# Shaping an antibody Fv against archaeal Gar1

The surface covered by this binder centred on the N-terminal segment of Gar1, an archaeal H/ACA RNA-protein complex protein. It combined exposed hydrophobic side chains with an adjacent strand surface and charged loops.

Target sequence: MLLFKSMGLLGKVLHLSKSGNIIVSSSKIRKLPRTGAKTFDSDRNTVGKISEVFGPVSSPYISVKPVKKDNDTLLGKMVYV

Starting antibody Fv: VH: QVQLQHSGGGLEQPGGSLRISCAASGFTFDDYASSWVRQAPGKGLQWVSTIGPDPEDLHYADSVRGRFTVSRDTSKNMVYLQMNSLRVEDTALYYCVKSRDTRQFWGQGTLVTVSS VL: DIQMTQSPATLSVSPGETVTLSCRASQSIDNFLAWYRHKAGQAPMILVSGASNRQSGAPARFSGSGYGTEFTLTITSLQSEDFAVYYCLQYYTFSTTFGQGTKVEVK

Numbering runs sequentially along each chain, not by an antibody scheme. All structures and outcomes were computed: a predicted interface, not an experiment, decided each comparison.

In the starting model, target L2 and L3 lay among residues of both antibody chains. Heavy-chain CDR-H2 covered target L9, K12 and Y80, while light-chain CDR-L3 ran beside target S42, D43 and R44. Each step was made on the running best and compared with it.

## 1. Heavy-chain P53→D

With P53→D in CDR-H2, predicted affinity increased. The proline had only grazed target M1, whereas the aspartate formed salt bridges with target K5 and K28, a plausible source of the gain. The pose also shifted: heavy-chain V37 and W47 met target F4, and heavy-chain D101 made a backbone hydrogen bond with target L3, while some contacts with target M1 and L2 disappeared. This variant became the running best.

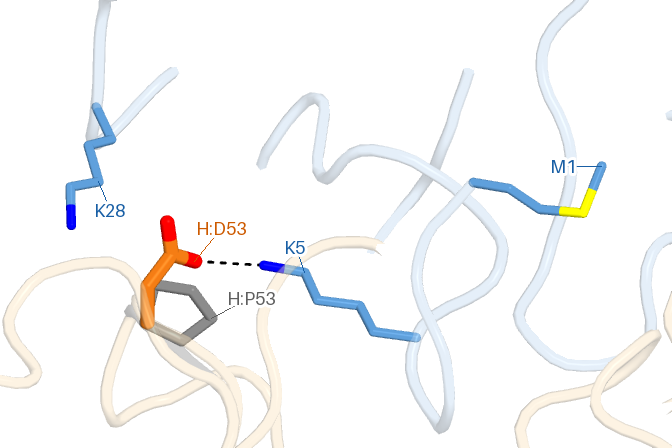
Heavy-chain P53→D near target M1, K5 and K28, with the old side chain gray, the new one orange and target residues blue. Only one of the repeated predictions is pictured each time, with dashes for its possible hydrogen bonds; the description keeps to bonds found in a majority of the models.

## 2. Heavy-chain A33→Q + D57→P

A33→Q + D57→P was computed to be strongly unfavorable. In CDR-H1, A33 had hardly reached target K5, but D57 in CDR-H2 had rested against target L9 and Y80 and hydrogen-bonded to the tyrosine. Proline lacks that polar side chain and constrains the backbone, which may have mattered. The variant could not be placed reliably and was dropped.

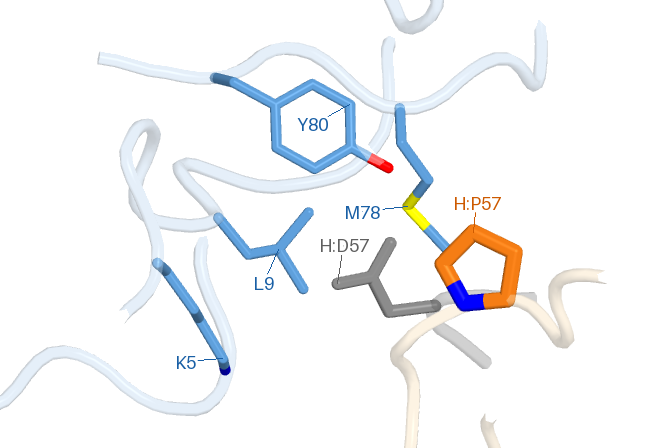
Heavy-chain D57→P with target K5, L9, M78 and Y80.

## 3. Light-chain F32→N + F94→W

F32→N + F94→W gave a poorer predicted binder. F32 in CDR-L1 had covered target M1, S6 and R44, and asparagine kept only marginal contact. In CDR-L3, tryptophan preserved the backbone hydrogen bond to target S42 and the contact with Y80, but lost target F4 and M7. Thinner packing at either site could explain the decline, and neither replacement was kept.

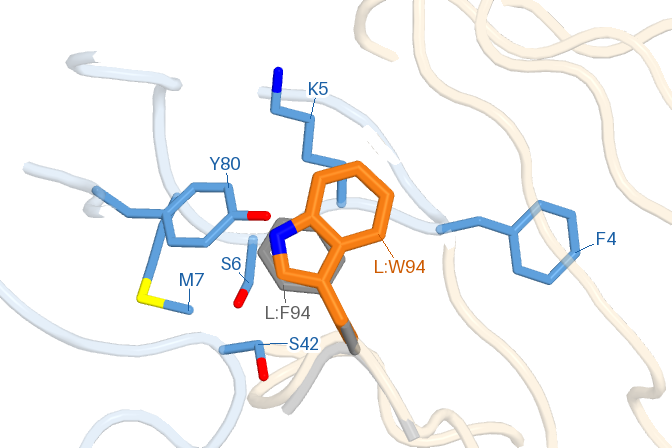
Light-chain F94→W among target F4, K5, S6, M7, S42 and Y80.

## 4. Heavy-chain D57→T + V97→A + D101→I

Predicted affinity decreased sharply with D57→T + V97→A + D101→I. In CDR-H3, V97 had been at the edge of target F4, and D101 had touched target L2 and bonded to L3 through its backbone. D57 had supplied a hydrogen bond to target Y80. Two carboxylates vanished together, but with no dependable model of the complex the cause stayed open. The running best was unchanged.

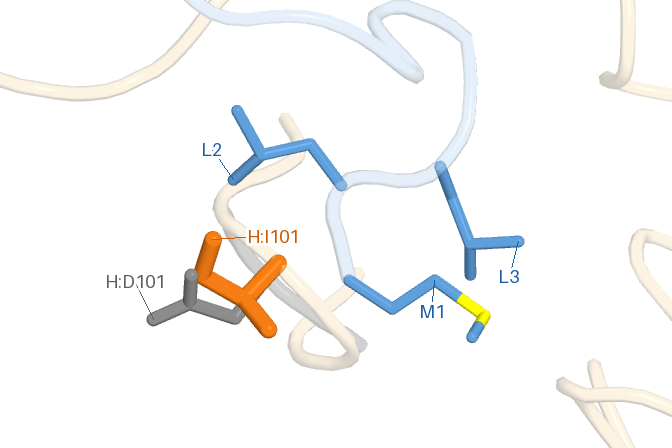
Heavy-chain D101→I, overlaid on the earlier pose, with target M1, L2 and L3.

## 5. Heavy-chain E56→Y + D101→L

E56→Y + D101→L was heavily disfavored by the calculation. E56 in CDR-H2 had formed a salt bridge with target K12, which the neutral tyrosine traded for a glancing contact with target M78. Leucine at 101 only skimmed target L3 and F4, and the backbone bond to L3 was gone. Added hydrophobicity apparently did not repay the lost polar interactions, and the pair was discarded.

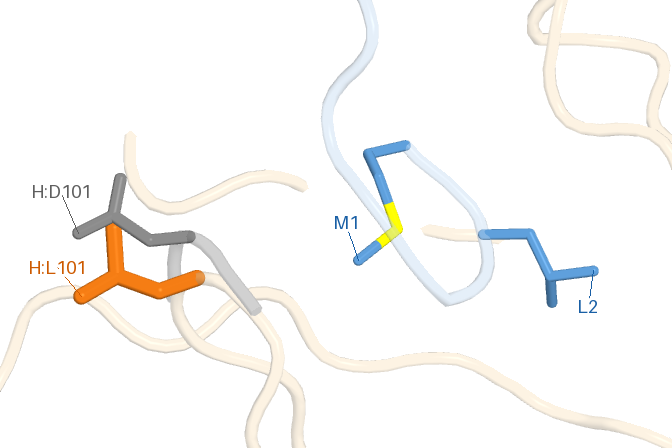
Heavy-chain D101→L beside target M1 and L2.

## 6. Light-chain F32→L

F32→L alone was far inferior by the score. Phenylalanine had lain against target M1, S6 and R44, while leucine scarcely reached the latter two. The pose moved, undoing the heavy-chain contacts with target F4 and the backbone bond to L3 gained in step 1. Since leucine is also hydrophobic, the broad, flat ring probably mattered, perhaps as a face for the target's arginine. F32 stayed.

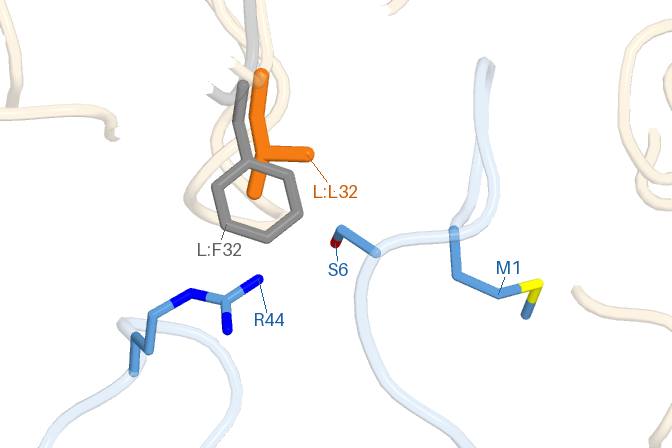
Light-chain F32→L with target M1, S6 and R44.

## 7. Light-chain Y92→R + F94→S

The CDR-L3 pair Y92→R + F94→S produced a much poorer predicted binder. Y92 had lain along target R44 and made backbone hydrogen bonds to S6 and R44, while F94 had contacted target F4, K5, M7, S42 and Y80. Arginine might have repelled target R44, and serine would offer little nonpolar surface. The variant's placement was too uncertain to check either idea, and it was set aside.

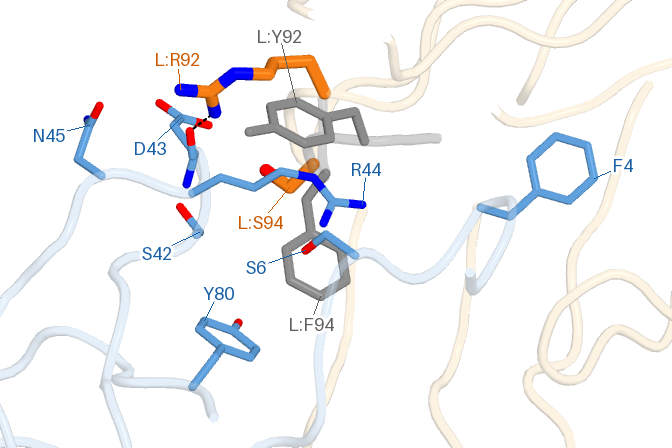
Light-chain Y92→R + F94→S with target F4, S6, S42, D43, R44, N45 and Y80.

## 8. Light-chain A34→V + F94→L

A34→V + F94→L was computed to be favorable. In CDR-L1, alanine had had little contact with target L3, whereas the larger valine met target F4. Leucine at 94 gave up target F4 and K5 but kept M7, S42 and Y80, including the backbone bond to S42. Light-chain Y91 gained packing against target S6, although heavy-chain D53 lost its salt bridge to target K5.

The two replacements may have worked together, with valine taking over a contact that leucine released. Both entered the running best.

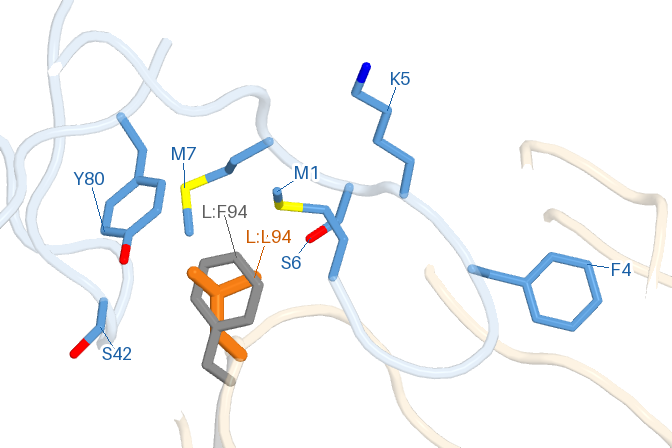
Light-chain F94→L among target M1, F4, K5, S6, M7, S42 and Y80.

## 9. Heavy-chain D57→I + S99→Y

With D57→I + S99→Y, predicted affinity decreased steeply. S99 in CDR-H3 had touched target L3 and hydrogen-bonded to the backbone of target L2, a close approach that a tyrosine might not fit. The isoleucine side chain could not reproduce the bond from D57 to target Y80. No trustworthy complex emerged, and the running best stood.

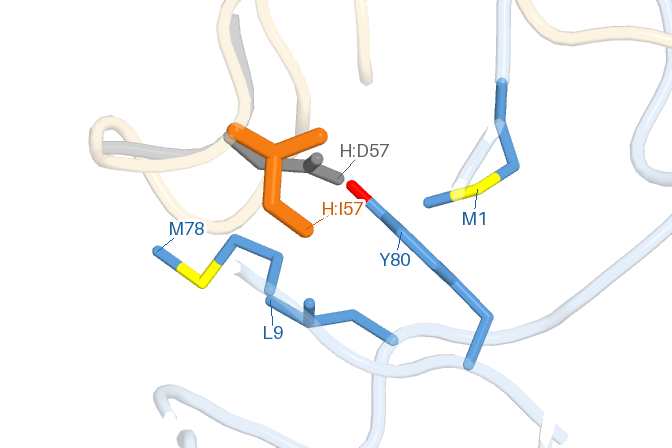
Heavy-chain D57→I, overlaid on the earlier pose, with target M1, L9, M78 and Y80.

## 10. Heavy-chain D57→M + Q104→F + light-chain T93→N

The calculation strongly disfavored heavy-chain D57→M + Q104→F + light-chain T93→N, and none was retained. Q104 in CDR-H3 had hydrogen-bonded to the backbone of target L3, and T93 in CDR-L3 had touched target D43. As with proline, threonine and isoleucine at 57, the binding geometry was unresolved. That pattern suggested a need for the aspartate beside target Y80, although it was never replaced alone.

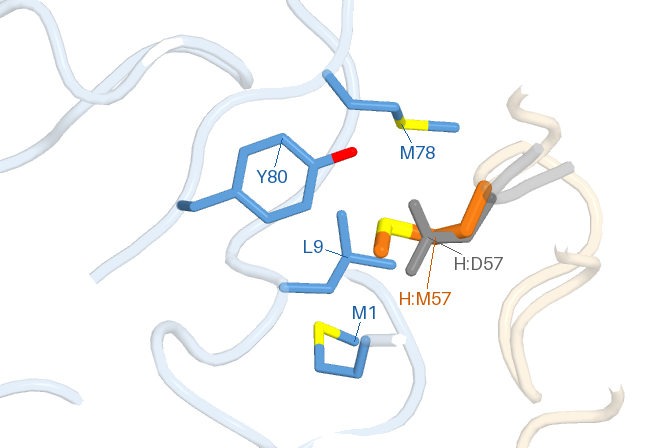
Heavy-chain D57→M, overlaid on the earlier pose, with target M1, L9, M78 and Y80.

## 11. Heavy-chain D54→S + light-chain L94→I

Heavy-chain D54→S + light-chain L94→I was inferior by the score. In CDR-H2, position 54 exchanged packing against target L9 for a hydrogen bond to target S27. Isoleucine kept all the leucine's contacts and added target L2, and heavy-chain E56 gained target M78. The contacts did not readily explain the decline, and the pair was not carried forward.

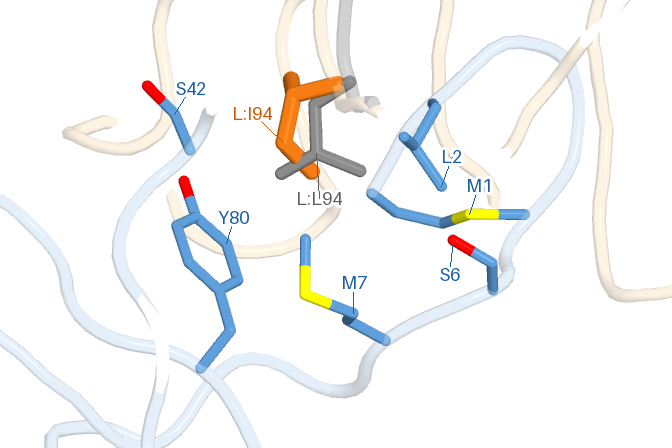
Light-chain L94→I with target M1, L2, S6, M7, S42 and Y80.

## 12. Heavy-chain S35→L + D101→V

S35→L + D101→V was computed to be very unfavorable. S35 in CDR-H1 had only brushed target L2, and D101 by now only brushed target L3 and F4, so lost contacts explained little. Leucine may have crowded the site, or the aspartate may have supported the shape of CDR-H3. The variant lacked a reliable pose and was dropped.

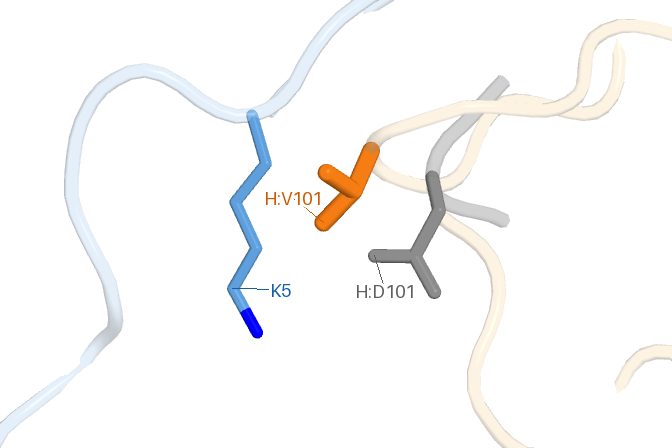
Heavy-chain D101→V, overlaid on the earlier pose, with target K5.

## 13. Heavy-chain H59→W + light-chain F32→Q

Heavy-chain H59→W + light-chain F32→Q made a far poorer predicted binder. H59 in CDR-H2 had hydrogen-bonded to target Y80, but in a shifted pose the tryptophan lay against target K5, F40 and R44. Glutamine left target S6 and R44 for a faint contact with M78, and CDR-H2 lost contacts with target L9 and the K12 salt bridge. Removing the ring at 32 may have contributed, as in step 6. Both original residues stayed.

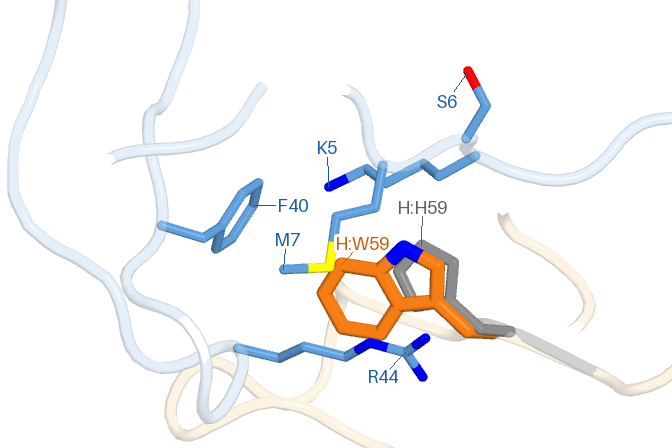
Heavy-chain H59→W, with the old binder overlaid on the new pose, beside target K5, S6, M7, F40 and R44.

## 14. Light-chain L89→V + Y91→F

Predicted affinity decreased greatly with L89→V + Y91→F in CDR-L3. L89 had contacted target L3 and F4, while Y91 had contacted target F4 and S6 and made a backbone hydrogen bond to S6. Losing the leucine's reach or the tyrosine's hydroxyl might have disturbed this region, but the model was too uncertain to tell. These chemically modest replacements were discarded.

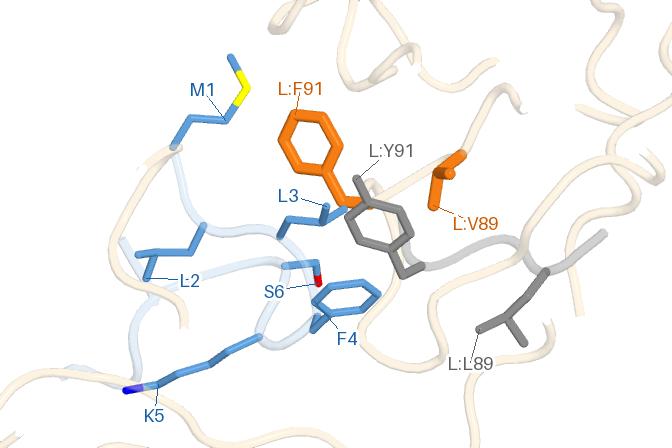
Light-chain L89→V + Y91→F along target M1, L2, L3, F4, K5 and S6.

## 15. Heavy-chain S99→K + light-chain T93→Y + L94→F

Heavy-chain S99→K + light-chain T93→Y + L94→F was markedly inferior by the score, with no credible placement on the target. All three enlarged contacting residues: S99 at target L2 and L3, T93 at target D43, and L94 at target M7, S42 and Y80. Phenylalanine had been accommodated at 94 earlier, so crowding at 99 or 93 was plausible, though unproven. The running best remained.

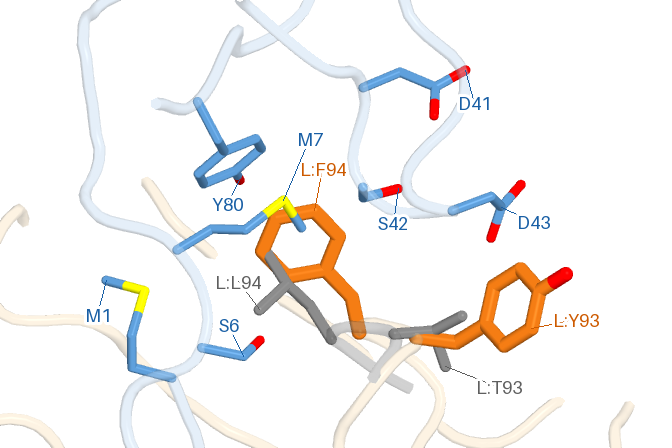
Light-chain T93→Y + L94→F, overlaid on the earlier pose, with target M1, S6, M7, D41, S42, D43 and Y80.

## 16. Heavy-chain S35→A + T50→D + light-chain T96→S

Heavy-chain S35→A + T50→D + light-chain T96→S was favored by the calculation. Where S35 had grazed target L2, alanine packed against L3. T50 in CDR-H2 and T96 in CDR-L3 had both touched target L2. Now D50 contacted target M1 and L2 and hydrogen-bonded to the L2 backbone, while S96 contacted M1 and bonded to its backbone.

The pose shifted, bringing heavy-chain W47 to target M1 and giving heavy-chain D31 a salt bridge with target K5. Satisfying the exposed backbone at the start of the target's helix probably helped, though no replacement could be credited alone. All three joined the running best.

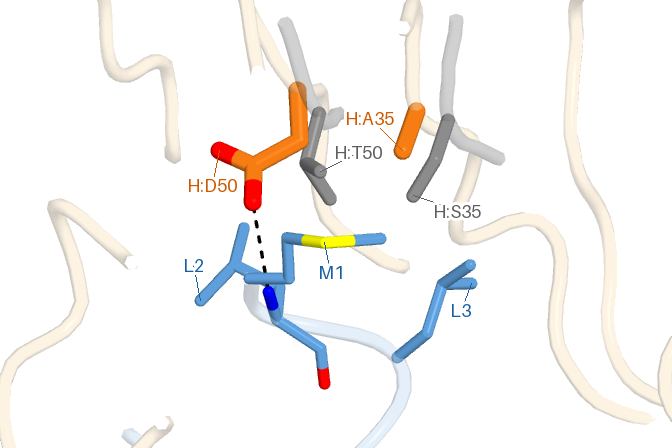
Heavy-chain S35→A + T50→D with target M1, L2 and L3.

## 17. Heavy-chain S34→L + light-chain S49→L

Heavy-chain S34→L + light-chain S49→L yielded a better predicted binder. Position 34 in CDR-H1 stayed marginal to target L3. Framework position 49, previously without steady contact, now placed a leucine against target F4. Heavy-chain A35 gained target M1, while light-chain L89 lost it. Fuller enclosure of the target's phenylalanine was a likely explanation, though an indirect effect of L34 was possible. Both were kept.

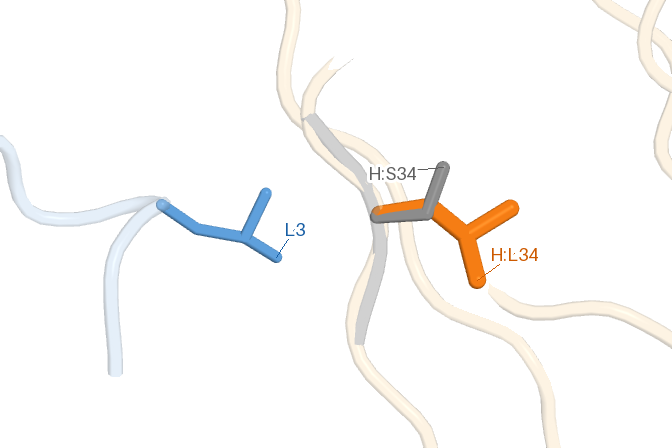
Heavy-chain S34→L beside target L3.

## The final design and what the target asks for

The design from step 17 was the best overall, with predicted affinity far above the start and a confidently modelled interface. It carried heavy-chain S34→L + S35→A + T50→D + P53→D and light-chain A34→V + S49→L + F94→L + T96→S.

Final sequence: VH: QVQLQHSGGGLEQPGGSLRISCAASGFTFDDYALAWVRQAPGKGLQWVSDIGDDPEDLHYADSVRGRFTVSRDTSKNMVYLQMNSLRVEDTALYYCVKSRDTRQFWGQGTLVTVSS VL: DIQMTQSPATLSVSPGETVTLSCRASQSIDNFLVWYRHKAGQAPMILVLGASNRQSGAPARFSGSGYGTEFTLTITSLQSEDFAVYYCLQYYTLSSTFGQGTKVEVK

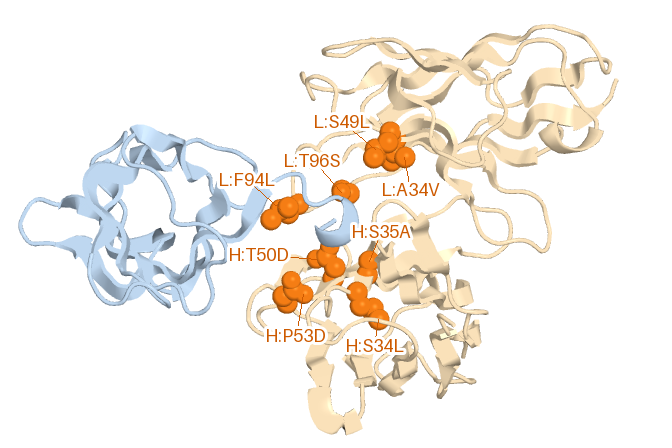
The whole final complex, with the target pale blue, the binder pale orange and side chains differing from the start as orange spheres.

The predictions favored a close fit around the target's N-terminus. Target F4 was enclosed by nonpolar side chains at light-chain V34, L49 and L89 and by the ring of Y91. Target L3 met compact heavy-chain A35 and V97, and target M1 met heavy-chain W47. Short polar side chains, heavy-chain D50 and light-chain S96, bonded to the backbone of target L2 and M1.

Around this core, the predictions favored an aromatic light-chain F32 against target S6 and R44, and a medium-sized hydrophobic light-chain L94 beside target M7 and Y80, with CDR-L3 backbone bonds to target S42 and R44. CDR-H2 was best left polar, with D57 and H59 bonding to target Y80 and E56 pairing with target K12. Heavy-chain D53 was favored when introduced, although its salt bridges did not persist in the final model.

The clearest change to avoid was removing the ring at light-chain 32. The calculations also disfavored every variant that replaced heavy-chain D57, put a hydrophobic residue at heavy-chain 101 or enlarged heavy-chain S35 or S99, although those replacements always came with others.